# Edits to a minibinder against a CooT family nickel-binding protein

The target is a CooT family nickel-binding protein from Chloroflexota.

Target sequence: MAAFSLEGRMCEAKVYLRDNGSERQIMEDVVRVQPDDENNAYLLVGLLGEQKLVQGEIEMIDFLKHKVYLRRHPSATGHE

Starting binder sequence: PEEETLIVKSNEEAFEKVKELLDSRVYYYLEIEGDTYTFYVDKGGKRWRVEVKNLNPDAPEDDEEFEIKATEL

A model of the two together, with the target as the first chain:
Amino acid sequence: MAAFSLEGRMCEAKVYLRDNGSERQIMEDVVRVQPDDENNAYLLVGLLGEQKLVQGEIEMIDFLKHKVYLRRHPSATGHE
Amino acid sequence: PEEETLIVKSNEEAFEKVKELLDSRVYYYLEIEGDTYTFYVDKGGKRWRVEVKNLNPDAPEDDEEFEIKATEL
Repeated sequence: MAAFSLEGRMCEAKVYLRDNGSERQIMEDVVRVQPDDENNAYLLVGLLGEQKLVQGEIEMIDFLKHKVYLRRHPSATGHE
Repeated sequence: PEEETLIVKSNEEAFEKVKELLDSRVYYYLEIEGDTYTFYVDKGGKRWRVEVKNLNPDAPEDDEEFEIKATEL
């Protein structure tokens, strides 16, 4: 087996939530982003199997630095 | 066509091409594997695999090059 360089593993990404010019990291080691239509959201799946559900859309991906930027859906303003 | 390949020279161009597919009404899985980001999308009643591969992973930022390959499944 030819091993990949462990310090050079590029199979994971950091996911940030961006909000009007600010951003914060909400998950790291992410290897899959998939839709969850029942919740109008995306399921983030981590390298170790961790999962986080985030409502939003992909705003940008930095393919060089392995960063995925999400933006919240404009929420409907509920009256209840 | 059933398969298209495009070479672009910046991250912004690469994402803009993928975004065109994502904005239309799309389910997608994004899988991240090495220097390749693979999107699985449903569009127009068809399924597509869109692969964005960094062709110069060791190059400086000024020498970026990406291959975008869209394959109808």

All structures and outcomes described here are predictions from a structural model, and none has been verified by measurement.

Trial 1. The binder receives aspartate in place of both Asn11 and Asn54. Asn11, in helix 1, hydrogen-bonds to the backbone of target Ile61 and Phe63 and rests against Asp62, while Asn54, in strand 4, only grazes target Leu64. The predicted effect on binding is unfavorable, and the starting design remains the current lead. Asp11 touches target Leu64 but loses the hydrogen bonds and brings a negative charge near Asp62. This is the likely cause, although the two edits are not separated.

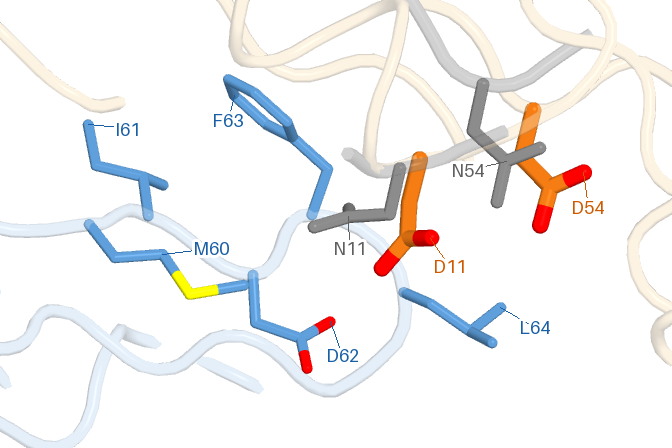
Aspartate in place of Asn11 and Asn54, with old side chains gray, new ones orange and target residues Met60 to Leu64 blue. Throughout, dashed lines are the polar contacts of just the one model drawn; the discussion ignores those that don't recur across predictions.

Trial 2. Valine is tried in place of Tyr28, a loop residue that hydrogen-bonds to target Tyr42 and lies against it and Ile58. The modelled consequence for complex formation is negligible, and tyrosine stays. Val28 only brushes target Pro35, which suggests that the ring's contacts contribute little.

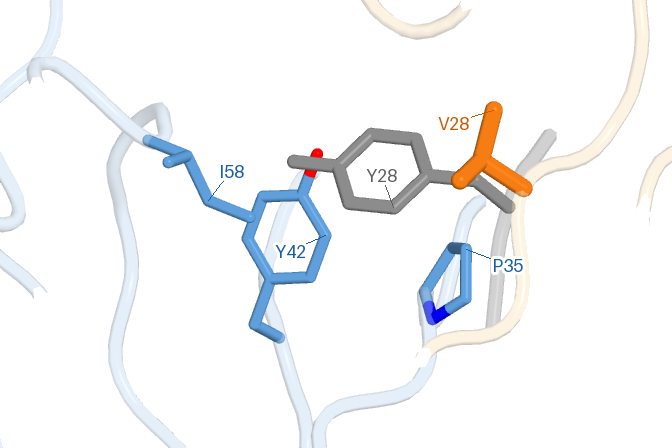
Valine in place of Tyr28, with target Pro35, Tyr42 and Ile58.

Trial 3. Methionine goes in place of Glu12, a helix 1 residue with no steady target contact. The edit is expected to leave affinity about as it is, and is not kept. Met12 meets target Met60, but this nonpolar contact may be too peripheral to matter.

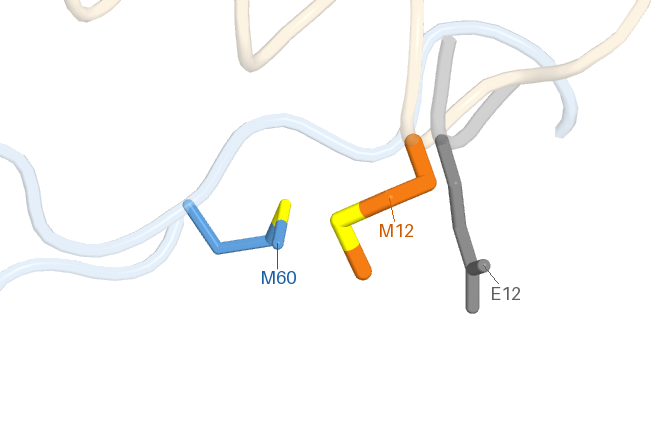
Methionine in place of Glu12, with target Met60.

Trial 4. The edit is isoleucine in place of Tyr37, in strand 3, which contacts target Ile61, Phe63 and His66 and hydrogen-bonds to the histidine. Against the target, the variant is predicted to perform on par with the current lead, which stands. Ile37 keeps only the packing against Phe63 and His66. New contacts elsewhere, including a salt bridge from binder Arg25 to target Asp37, may compensate.

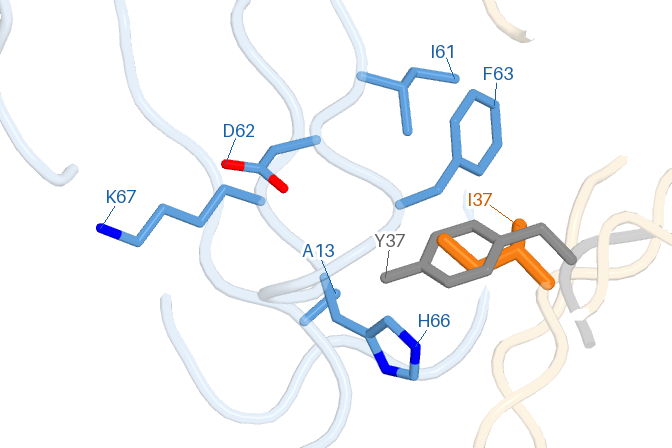
Isoleucine in place of Tyr37, with target Ile61, Phe63 and His66.

Trial 5. Arginine is tried in place of Glu31, which lies in strand 2 against target Arg32. The computed effect on binding is essentially null, so glutamate stays. Arg31 leaves Arg32 and scarcely reaches target Val31. Tolerance of a charge reversal suggests that this side chain matters little.

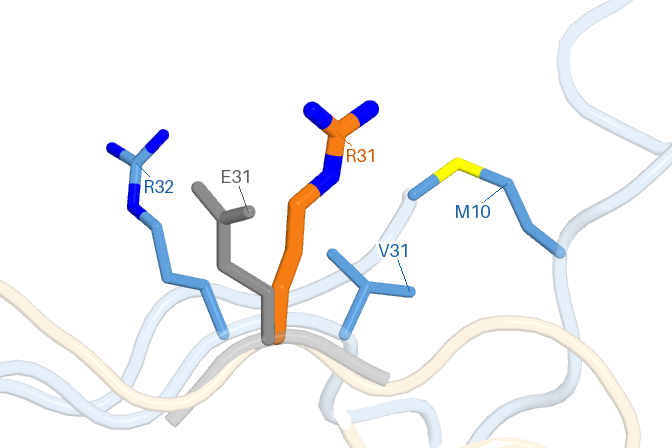
Arginine in place of Glu31, with target Met10, Val31 and Arg32.

Trial 6. Serine goes in place of Gly34, a loop residue in faint contact with target Met10, Cys11 and His66. The model shows no real difference in complex formation, and the edit is dropped. Ser34 adds only a glancing contact with target Arg9, probably too little to count, while binder Glu31 parts from target Arg32.

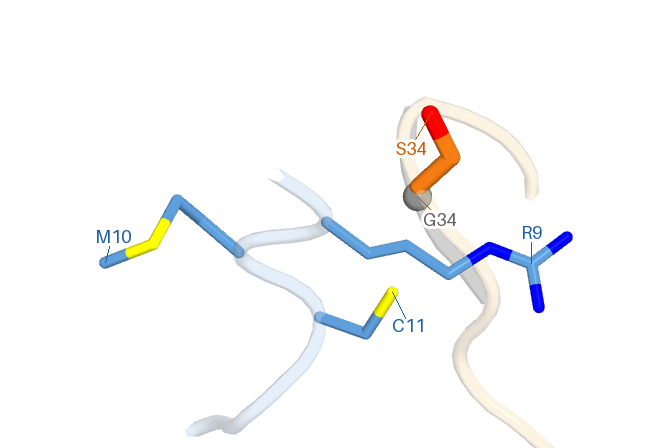
Serine in place of Gly34, with target Arg9, Met10 and Cys11.

Trial 7. Tyrosine in place of the lightly engaged Gly34 is paired with methionine in place of Val52, a strand 4 residue resting on target Phe63. The pair is predicted to weaken affinity and is discarded. Tyr34 lies against target Arg9 and Cys11, and Met52 still meets Phe63, but binder Phe39 loses its contact with that ring. The longer methionine may crowd the site, or the loop may resist a bulky residue; the trial cannot distinguish these.

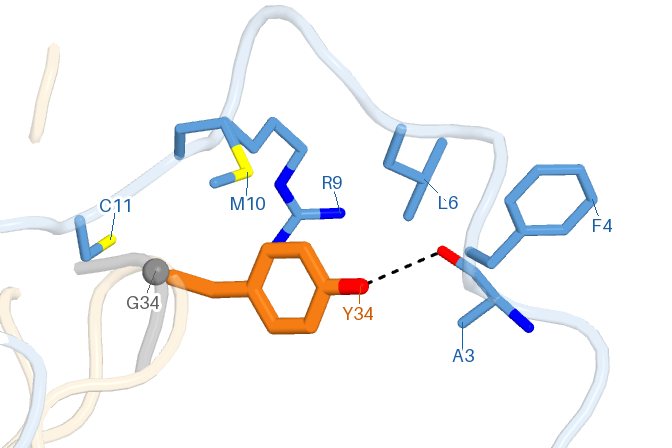
Tyrosine in place of Gly34, with target Arg9, Met10 and Cys11.

Trial 8. The edits are threonine in place of Ile32 and asparagine in place of Tyr37. Ile32, in strand 2, contacts target Cys11 and Val31 and pairs with the Val31 backbone, while Tyr37 meets target Ile61, Phe63 and His66. The variant is expected to perform about as well as the current lead, and neither edit is kept. Thr32 touches Cys11 and His66 without the backbone bond, and Asn37 retains only Phe63. New contacts from binder Val18 and Asn54 to target Phe63 and Leu64, respectively, may offset the losses.

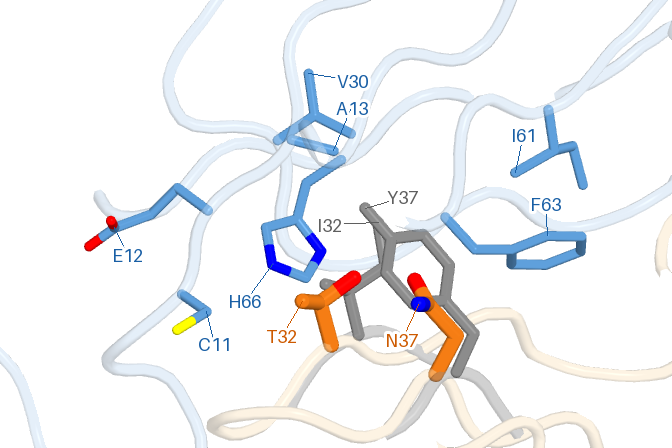
Threonine in place of Ile32 and asparagine in place of Tyr37, with target Cys11, Ile61, Phe63 and His66.

Trial 9. Helix 1 receives lysine in place of Glu12, which has no steady partner, and isoleucine in place of Ala14, which sits against target Phe63. The predicted effect on binding is unfavorable, and both are dropped. Lys12 finds no partner and Ile14 still meets Phe63, but the binder shifts on the target, and its Glu64 loses target Leu64. A branched side chain in a space suited to alanine is a plausible cause, though the charge reversal may contribute.

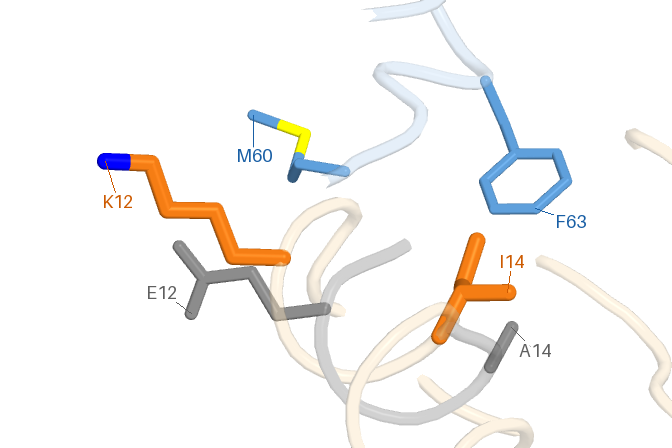
Isoleucine in place of Ala14 and lysine in place of Glu12, with target Met60 and Phe63.

Trial 10. Arginine is tried in place of Tyr27, a loop residue lying against target Pro35 and Asp37. The modelled consequence for complex formation is a gain, and the variant becomes the current lead. Arg27 keeps Pro35, reaches target Asn40 and Tyr42, and forms a salt bridge with Asp37. Its long, positive side chain probably suits this acidic spot better than a neutral ring does. Elsewhere, binder Phe15 gains contact with target Phe63, and binder Glu61 pairs with target Lys65.

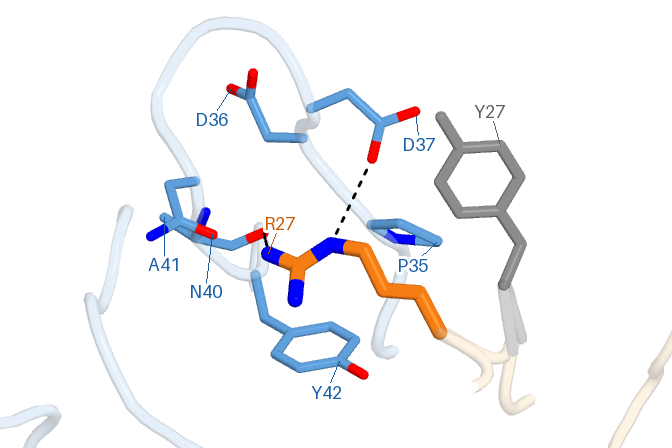
Arginine in place of Tyr27, with target Pro35, Asp37, Asn40 and Tyr42.

Trial 11. Aspartate goes in place of Glu61, the loop residue now salt-bridged to target Lys65. Predicted affinity stays much as it is, and glutamate is retained. The shorter Asp61 loses the bridge and only skims target Leu64, so that ion pair appears to be worth little.

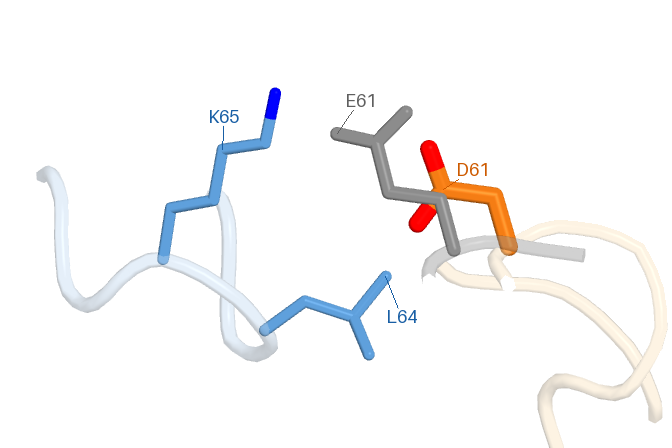
Aspartate in place of Glu61, with target Leu64 and Lys65.

Trial 12. The edit is methionine in place of Tyr28, which in the current lead makes only light contact with target Val33 to Pro35, Tyr42 and Ile58. The variant is computed to perform on par with the current lead and is not adopted. Met28 lies against Ile58 and hydrogen-bonds through its backbone to Tyr42, while binder Phe66 loses target Leu64. Position 28 again seems not to need a ring.

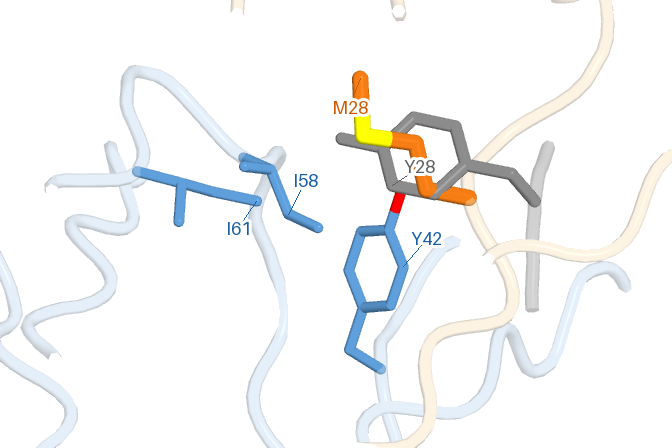
Methionine in place of Tyr28, with target Tyr42, Ile58 and Ile61.

Trial 13. Serine in place of Asn11 is combined with isoleucine in place of Leu30. Asn11 bonds to the backbone of target Ile61 and Phe63 and touches Asp62, while Leu30, in strand 2, meets target Val33 through both side-chain packing and backbone pairing. The predicted effect on binding is favorable, and both edits enter the current lead. Ser11 stays against Asp62 and hydrogen-bonds to the backbone of target Phe63 and Leu64, and Ile30 keeps the leucine's contacts. The small hydroxyl may fit the target loop better, and β-branched isoleucine may steady the strand, but neither can be credited alone.

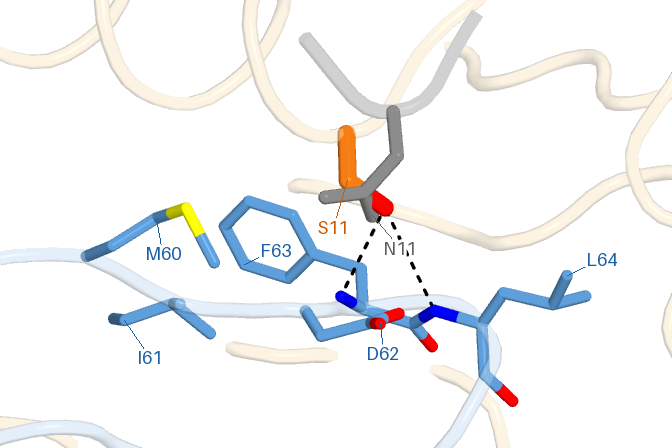
Serine in place of Asn11, with target Asp62, Phe63 and Leu64.

Trial 14. Aspartate is tried in place of the new Ser11, which bonds to the backbone of target Phe63 and Leu64. The computed consequence for complex formation is a loss, so serine stays. Asp11 touches Leu64, but lacks the hydrogen bonds and sits near the like charge of target Asp62. This single edit supports the reading of trial 1 that the site prefers a neutral hydrogen-bonding group.

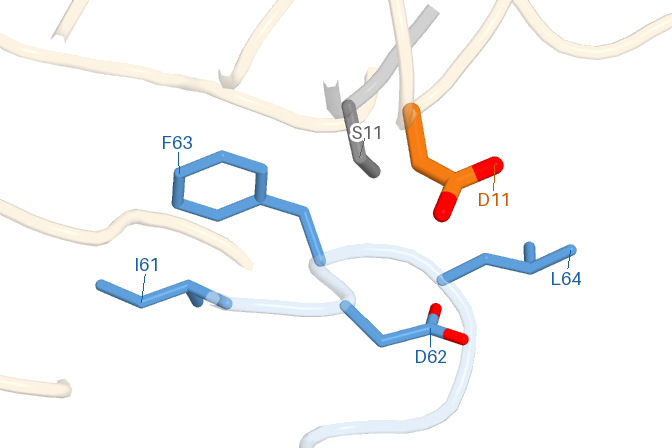
Aspartate in place of Ser11, with target Ile61 to Leu64.

Trial 15. Serine goes in place of Pro1, at the binder's amino terminus, which has no steady target contact. The edit is predicted to improve affinity and is carried forward. Ser1 has no steady contact either, so the contacts do not explain the result.

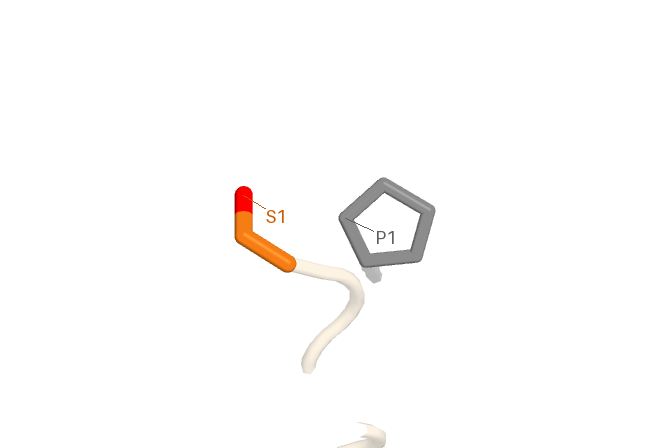
Serine in place of Pro1, with no target residue near enough to be drawn.

Trial 16. The edit is leucine in place of Tyr29, a strand 2 residue lying across target Arg32, Gln34 and Pro35. Against the target, the variant is expected to roughly match the current lead, and tyrosine stays. Leu29 covers the same residues, suggesting that nonpolar bulk suffices here. Binder Ser11 loses its bond to target Leu64 without evident cost.

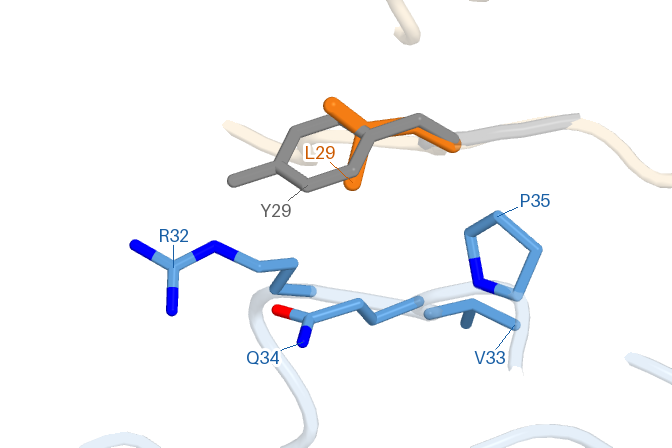
Leucine in place of Tyr29, with target Arg32 to Pro35.

Trial 17. Tryptophan is tried in place of Tyr37, which still contacts target Ile61 and Phe63 and hydrogen-bonds to His66. The modelled effect on binding is about null, and the edit is not kept. Trp37 extends the packing to target Ala13 and Val68 but gives up the hydrogen bond. Binder Ser11 also rearranges its contacts, and binder Glu12 leaves target Met60. Together with trials 4 and 8, this suggests that position 37 accepts a range of sizes.

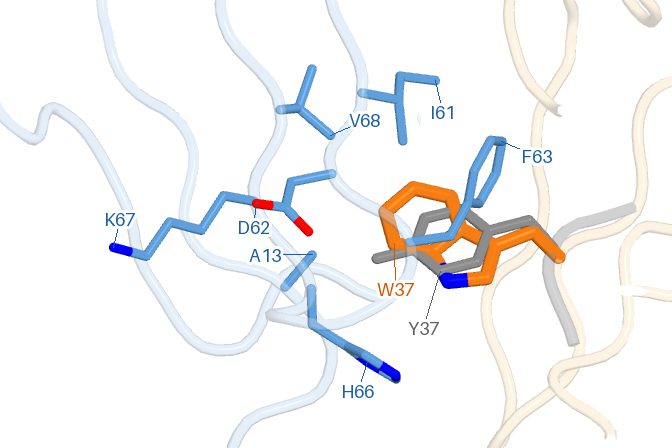
Tryptophan in place of Tyr37, with target Ala13, Ile61, Phe63, His66 and Val68.

Trial 18. Aspartate again goes in place of Glu61, which by now only grazes target Leu64. No appreciable difference in complex formation is predicted, and the current lead stands. This time Asp61 rests on Leu64 and forms a salt bridge with target Lys65, while binder Ser11 loses its bond to Leu64. Since neither losing nor gaining the bridge moves the outcome, it is probably incidental.

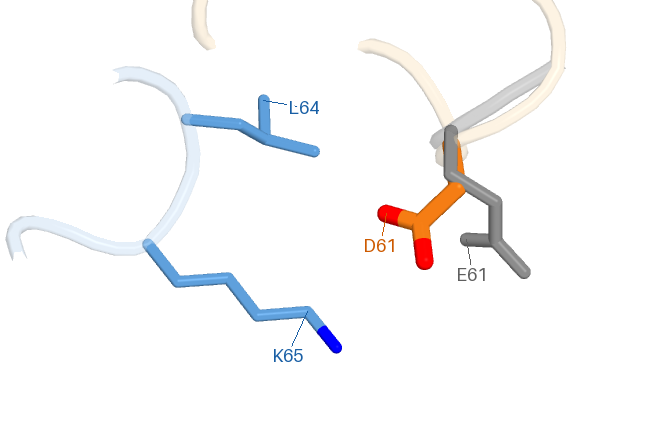
Aspartate in place of Glu61, with target Leu64 and Lys65.

Trial 19. The edit is alanine in place of Phe15, a helix 1 residue that covers target Ile58, Met60 and Ile61. It is predicted to weaken affinity greatly and is discarded. Ala15 hardly reaches target Ile61 and Phe63, and binder Ser11 loses its hydrogen bonds to the target backbone. Removing the ring probably uncovers a hydrophobic patch and unsettles the neighboring part of the helix.

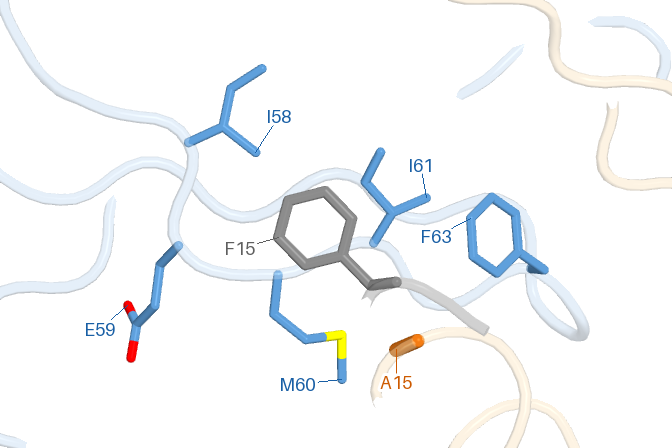
Alanine in place of Phe15, with target Ile58, Met60, Ile61 and Phe63.

The best design overall is that of trial 15, which carries serine in place of both Pro1 and Asn11, arginine in place of Tyr27 and isoleucine in place of Leu30. It is predicted to bind far better than the starting design, and its interface is modelled with confidence.

Final binder sequence: SEEETLIVKSSEEAFEKVKELLDSRVRYYIEIEGDTYTFYVDKGGKRWRVEVKNLNPDAPEDDEEFEIKATEL

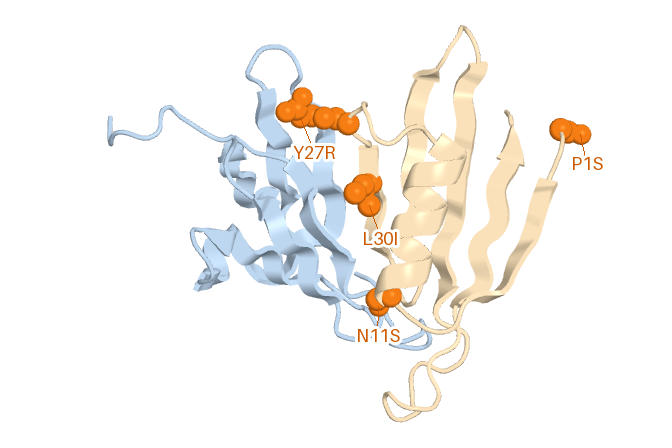
The final complex, with the target pale blue, the binder pale orange and the side chains that differ from the start as orange spheres.

The predictions favor a binder that pairs a strand with the target and covers the adjacent hydrophobic surface. Binder Ile30 and Ile32 make the backbone bonds to target Val33 and Val31. Position 15 calls for a large nonpolar side chain, such as phenylalanine, over target Ile58, Met60 and Ile61, while binder Ala14, Tyr37, Phe39, Val52 and Phe66 surround target Phe63. The favored polar residues are a small, neutral hydrogen-bonding one at position 11, facing the target backbone, and arginine at position 27, facing target Asp37. Serine is also preferred to proline at position 1, for no evident reason.

The predictions disfavor aspartate at binder position 11 and, most strongly, cutting Phe15 down to alanine. Added bulk at positions 14, 34 or 52 is also suspect, although that evidence comes only from paired edits. Binder positions 28, 29, 31, 37 and 61 tolerate the replacements tried, and extra contacts there bring no predicted gain.